# Changing a minibinder against a Streptomyces gas vesicle protein

The target, a Streptomyces gas vesicle protein: MISVPGGSAPAPSPGDPGSEREERTVLHAFAVCRPLPLPHLVDVAGLSAAPVRTLRVGELGLVVQEVPAEAFTEGALRERLSDREELERCARAHHEVVAAAARSTSVVPLPMATVHADAARARAAVTERADRLLAVLDRLEGRG

The starting binder: MSKLEKMFEKIKKDFEKKKGKKITSKDTKKGLMLLIKVLAGIPISDKQLNEFFKILEKDKLFQEILKFVPENNFDELKNAPELQFD

A model of the two together, with the target as the first chain:
Amino acid sequence: MISVPGGSAPAPSPGDPGSEREERTVLHAFAVCRPLPLPHLVDVAGLSAAPVRTLRVGELGLVVQEVPAEAFTEGALRERLSDREELERCARAHHEVVAAAARSTSVVPLPMATVHADAARARAAVTERADRLLAVLDRLEGRG
Amino acid sequence: MSKLEKMFEKIKKDFEKKKGKKITSKDTKKGLMLLIKVLAGIPISDKQLNEFFKILEKDKLFQEILKFVPENNFDELKNAPELQFD
């Protein structure tokens, strides 16, 4: 099936589906975990209307959400995180997503401003740190 | 000194130097520690999160700190996912 684009090809609006130009997204990342189902993520809204979901990255899972690109540039994040009402909304949403994931498995929460341009870049960032992230998860799980 | 305590002291020092004001109140220091945890993604309790926003509502110096920290220490907080484990 063509999961690409209104307009379907990268042609003059490739944004492939034409509406994608108006819905440019980047990935916000909430936490790293083991790559297993996290059923409680259906209960949280996160930071946008998109579903909160997991990406598998080798032996790790990354809890992510598509968010509007223009609202999640570094400049936009600096402004929003220094504004009282926006910080409260974002901090509570982040807290709730991390807590929902933590009901199923140990998690390594990520900084609130953790944003990747796309899934490939998110995967690369996690892969680059995988040994350390796995060691942290092992410590959280073995400290019992 | 833990990585979190080192980050706290660095940010406090940066603010005091740039703004010419000292952070001495227990509540303001508590607010700053909670701000660092919130921005770095370090877990806090629901009670602590509510307390953070109560301090922010009442403490004018802390309101200045909130405007300062994301602008001046953004990269340090964004790229330190291991703060909670040291």

All structures and outcomes here are computed predictions, not measurements.

## Leucine 39 to methionine

Where leucine 39 becomes methionine, predicted affinity falls sharply. In the binder's second helix, Leu39 packs against target Leu81 and forms a backbone hydrogen bond with Met112. The mutant has no reliable pose, so the longer, more flexible side chain may fit poorly. Leucine stays.

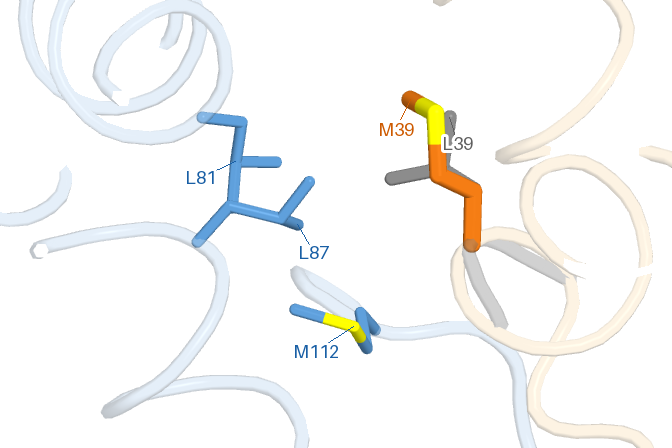
Leucine 39 to methionine near target Leu81, Leu87 and Met112, with the old side chain gray, the new one orange and target residues blue. In every panel, a dashed line is a polar contact in that particular model; some don't hold up in repeat predictions, and the text doesn't count them.

## Proline 70 to methionine

Predicted affinity improves after proline 70 becomes methionine. This fourth-helix position keeps its packing against target Leu81 and Ser82 and adds packing and a backbone hydrogen bond with Arg78. Methionine's reach and free backbone NH, which proline lacks, may both help. Elsewhere, binder Phe85 gains target Arg132, while binder Leu39 loses Leu81. This becomes the parent sequence.

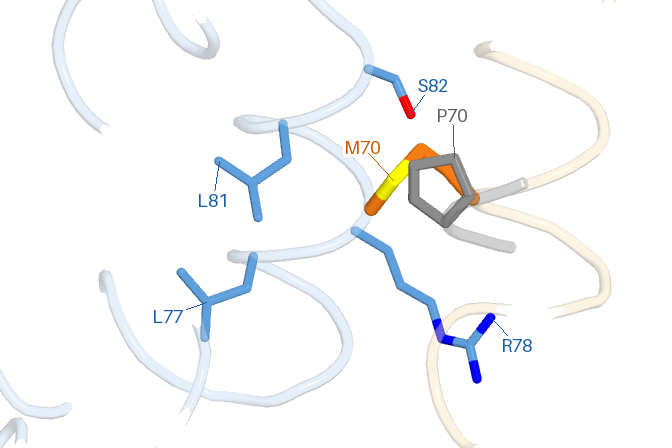
Proline 70 to methionine, with target Leu77, Arg78, Leu81 and Ser82.

## Leucine 66 to tyrosine

The leucine 66 to tyrosine mutant is modelled to bind far less readily than the parent sequence. Tyrosine keeps this fourth-helix position's packing on target Ser82 and Leu87 and adds hydrogen bonds to the backbone of Leu81 and Ser82. But binder Leu49, Phe53 and Phe74 lose contact with target His95, Ala91 and Glu74, respectively, suggesting that the ring disturbs the wider fit. Leucine stays.

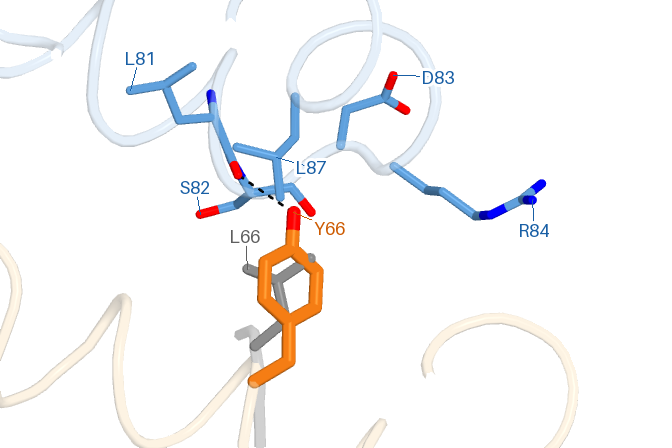
Leucine 66 to tyrosine, with target Leu81 through Arg84 and Leu87.

## Leucine 39 to isoleucine

Changing leucine 39 to isoleucine is negative for computed binding. The backbone bond to target Met112 survives, and binder Lys78 gains Pro111 and Ala113, but binder Phe74 loses its packing on target Glu74, Leu77 and Arg78. With methionine also unfavorable, leucine's particular shape seems to matter, and it stays.

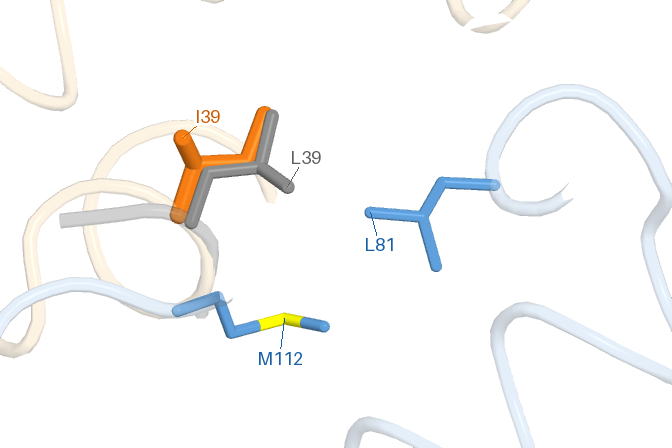
Leucine 39 to isoleucine, with target Leu81 and Met112.

## Glutamate 82 to aspartate

With glutamate 82 shortened to aspartate, predicted affinity is essentially preserved. In the parent sequence, this loop residue has no consistent partner. Aspartate packs against target Arg132 and forms a salt bridge, which may be too exposed to water to add much. The change is not kept here.

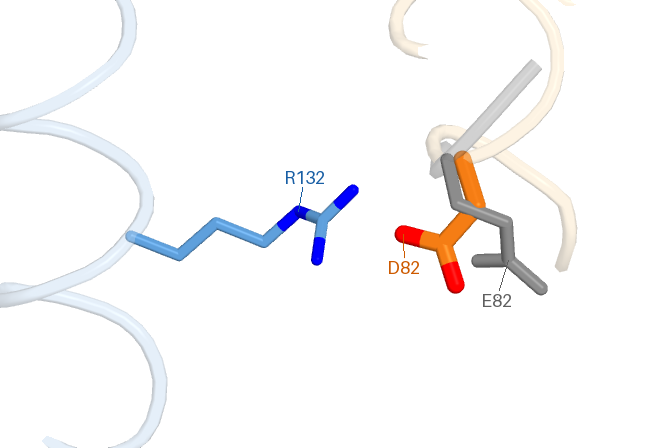
Glutamate 82 to aspartate, with target Arg132.

## Serine 45 to arginine, phenylalanine 52 to tyrosine, leucine 66 to phenylalanine

Predicted affinity after these changes is greatly reduced. Originally, binder loop residue Ser45 grazes target His95, third-helix Phe52 rests on Leu87, and Leu66 on Ser82 and Leu87. The mutant yields no trustworthy pose and is dropped. A ring at 66 again accompanies a loss, though its share cannot be isolated.

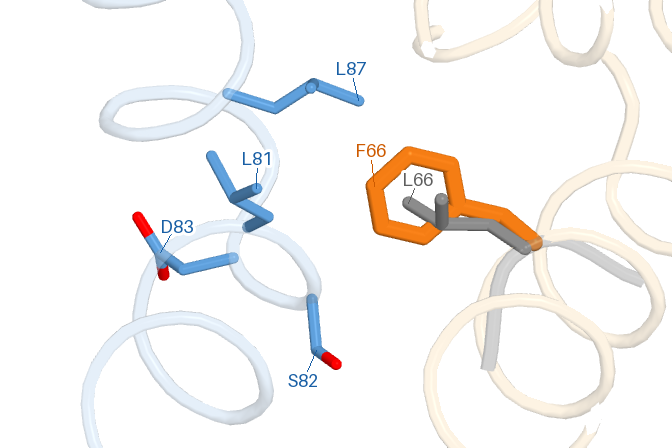
Leucine 66 to phenylalanine, laid onto the earlier pose, with target Leu81, Ser82, Asp83 and Leu87.

## Phenylalanine 53 to tyrosine, phenylalanine 74 to leucine, phenylalanine 85 to leucine

This mutant is expected to associate much less readily and is discarded. In the parent sequence, third-helix Phe53 covers target Leu87, Glu88 and Ala91. Fourth-helix Phe74 covers Glu74, Leu77, Arg78, Leu81 and Ala113, and loop residue Phe85 meets Val108, Arg132 and Val136. Altering these nonpolar anchors together leaves no dependable pose, and no single change can be blamed.

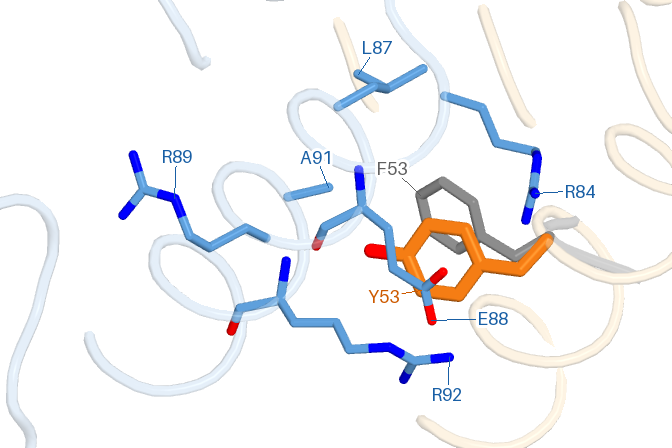
Phenylalanine 53 to tyrosine, laid onto the earlier pose, with target Arg84, Leu87, Glu88, Arg89, Ala91 and Arg92.

## Aspartate 75 to glutamate

Against the parent sequence, aspartate 75 to glutamate is flat for computed binding. This fourth-helix residue loses its salt bridge to target Arg78 and remains near the like-charged Glu74. The bridge apparently contributes little. Aspartate stays.

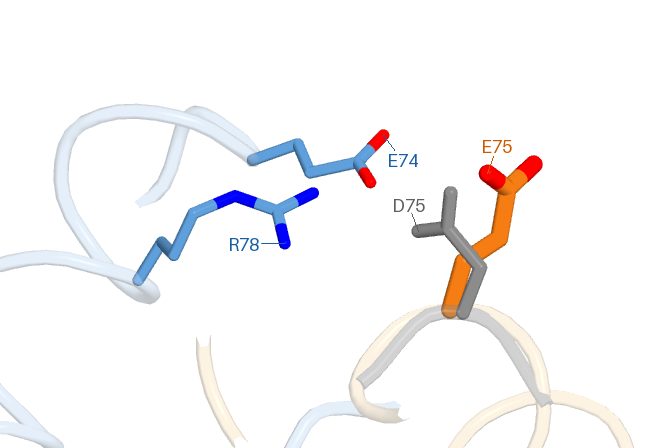
Aspartate 75 to glutamate, with target Glu74 and Arg78.

## Valine 38 to threonine, isoleucine 44 to valine, glutamate 82 to aspartate

With these changes, predicted affinity climbs. Second-helix Val38 packs on target Met112, whereas the more polar threonine only brushes Met112 and Ala91. Loop position 44 skims His95 before and after, Asp82 lightly meets Arg132, and binder Phe85 loses Arg132. These contacts do not explain the gain, and aspartate alone was neutral. All three changes enter the parent sequence.

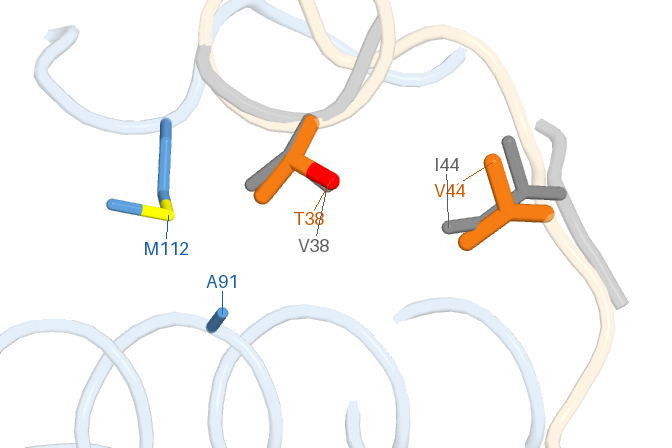
Valine 38 to threonine and isoleucine 44 to valine, with target Ala91 and Met112.

## Phenylalanine 74 to serine, proline 81 to phenylalanine, glutamine 84 to tyrosine

Modelled affinity after these changes is sharply reduced, and they are dropped. Binder Phe74 fills the patch around target Leu77 and Leu81, while loop residues Pro81 and Gln84 rest on Pro111 and graze Pro109, respectively. No convincing pose emerges. Small, polar serine could hardly replace the ring, although the loop changes may contribute.

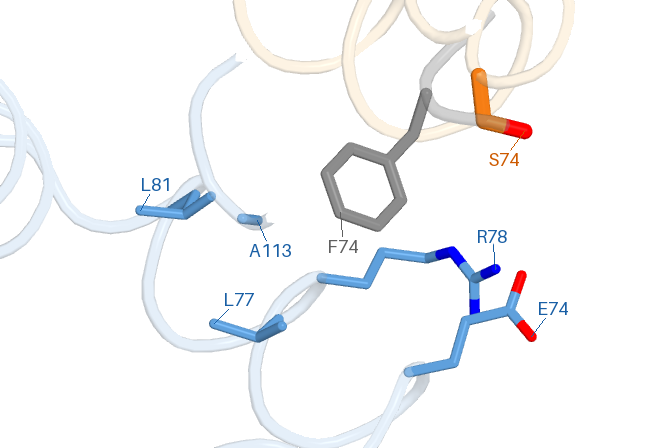
Phenylalanine 74 to serine, with target Glu74, Leu77, Arg78, Leu81 and Ala113.

## Proline 81 to isoleucine

The proline 81 to isoleucine mutant is predicted to bind about as readily as the parent sequence. Isoleucine keeps the contact with target Pro111 and also reaches Leu110 and Arg129. Its extra packing may be offset by losing proline's rigidity in the loop. Proline stays.

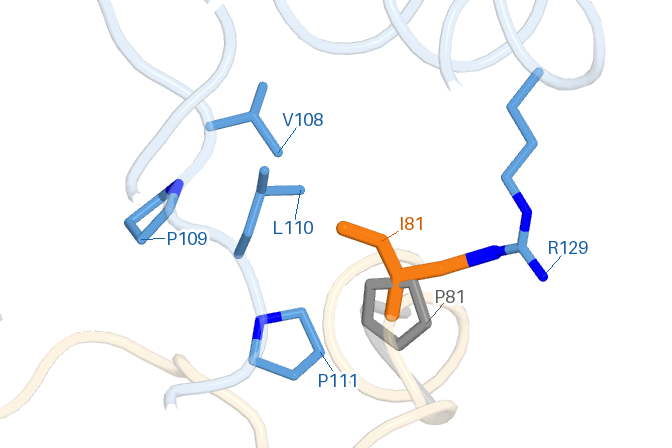
Proline 81 to isoleucine, with target Val108 through Pro111 and Arg129.

## Asparagine 50 to aspartate

Asparagine 50 to aspartate leaves computed binding about level. This third-helix residue trades a hydrogen bond with target Arg92 for a salt bridge, while binder Lys78 stops packing on Glu74. Either polar partner seems to suit Arg92, and asparagine stays.

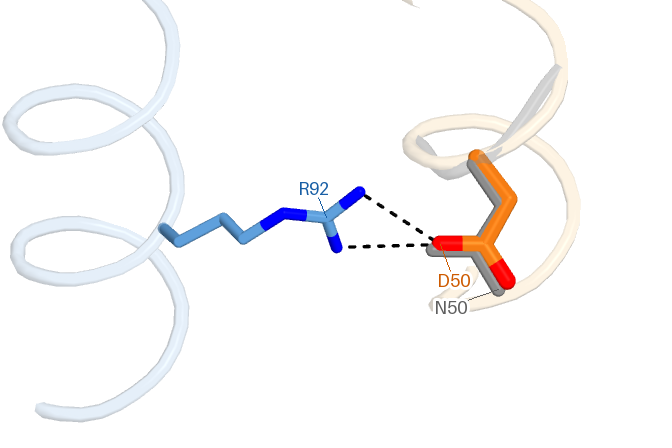
Asparagine 50 to aspartate, with target Arg92.

## Alanine 40 to tryptophan, glycine 41 to valine, phenylalanine 74 to tyrosine

Where these changes are made, predicted affinity drops steeply. Binder Ala40, in the second helix, and the adjoining Gly41 lie lightly against the target around Pro111. In the mutant's shifted pose, Trp40 packs on Ala91 and His95, hydrogen bonding to the latter, and Val41 only grazes Pro109. Tyr74 merely skims phenylalanine's patch, and binder Met70 loses Arg78. Added bulk may be displacing the binder. None is kept.

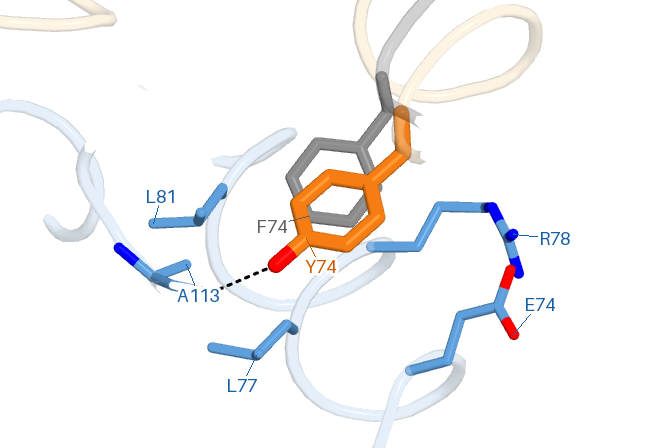
Phenylalanine 74 to tyrosine, with target Glu74, Leu77, Arg78, Leu81 and Ala113.

## Phenylalanine 52 to leucine, glutamine 84 to glutamate, phenylalanine 85 to valine

Predicted affinity after these changes is about the same. Binder position 52 loses its faint contact with target Leu87, position 84 moves from grazing Pro109 to grazing Val136, and position 85 gives up packing on Val108 and Val136. Binder Lys78 also loses Glu74. Both rings appear dispensable in this combination, but the parent sequence stands.

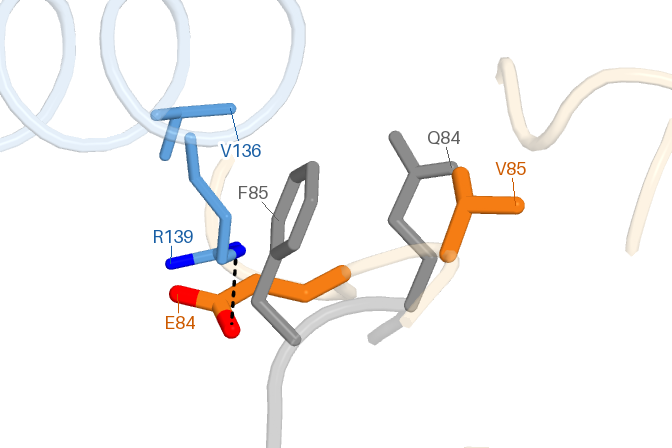
Phenylalanine 85 to valine and glutamine 84 to glutamate, with the old binder laid onto the new pose, near target Val136 and Arg139.

## Threonine 38 to isoleucine, phenylalanine 53 to methionine, glutamate 71 to isoleucine

This mutant is modelled to associate far less readily, and in a different pose. Binder position 38 moves from target Ala91 and Met112 to Pro109, Leu110 and Pro111. Position 53 leaves the Leu87 patch for Arg132 and Leu133, and fourth-helix position 71 loses its slight contact with Arg78. Losing the ring may help unseat the binder. The changes are discarded.

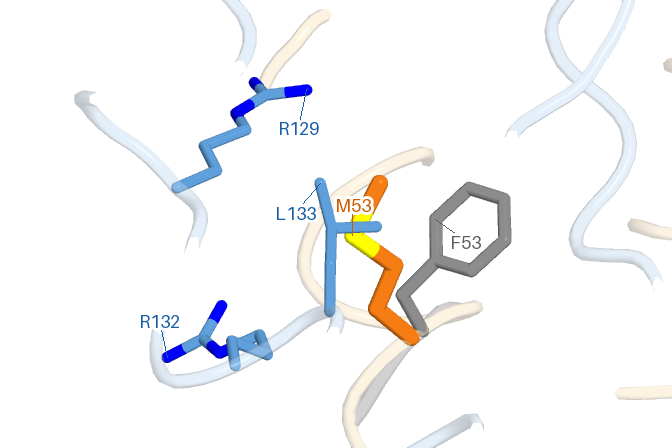
Phenylalanine 53 to methionine, with the old binder laid onto the new pose, near target Arg129, Arg132 and Leu133.

## Alanine 40 to isoleucine, leucine 49 to lysine, phenylalanine 53 to leucine

These changes are negative for computed binding, and the pose again differs. Third-helix Leu49 packs on target Arg92 and His95, but lysine instead meets Pro111 and hydrogen bonds to Ala113's backbone. Binder position 53 moves to Arg129, and position 40 from brushing Leu110 and Pro111 to brushing Ala91 and His95. A positive charge plausibly suits Arg92's neighborhood poorly, though this is not isolated. None is kept.

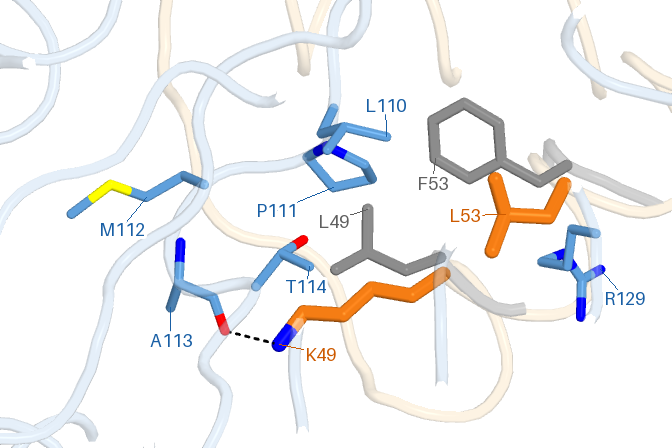
Leucine 49 to lysine and phenylalanine 53 to leucine, with the old binder laid onto the new pose, near target Leu110 through Thr114 and Arg129.

## What this target wants from a binder

The best design carries proline 70 to methionine, valine 38 to threonine, isoleucine 44 to valine and glutamate 82 to aspartate. It has a confidently modelled interface and far better predicted binding than the start.

Its sequence: MSKLEKMFEKIKKDFEKKKGKKITSKDTKKGLMLLIKTLAGIPVSDKQLNEFFKILEKDKLFQEILKFVMENNFDELKNAPDLQFD

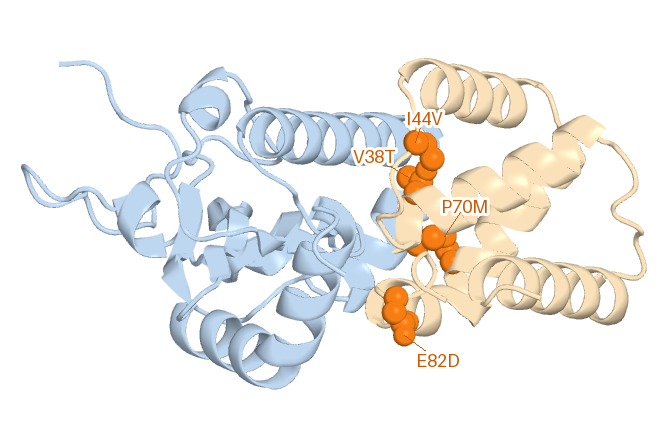
The final complex, with the target pale blue, the binder pale orange and side chains that differ from the start as orange spheres.

The predictions favor nonpolar packing along the target's helical surface from Leu77 to His95. On the binder, that means methionine at 70 beside target Arg78, leucine at 66 against Leu87, and leucine at 39, whose backbone pairs with Met112. They also favor keeping binder Phe53, Phe74 and Leu49, although these were only changed alongside other residues.

Binder positions 50, 75 and 82 accept similar polar side chains, with no predicted gain from a new salt bridge alone, and 52, 81, 84 and 85 show some tolerance. The predictions argue against rings at 66, reshaping Leu39, and combinations that add bulk at 40 or replace the phenylalanines at 53 and 74.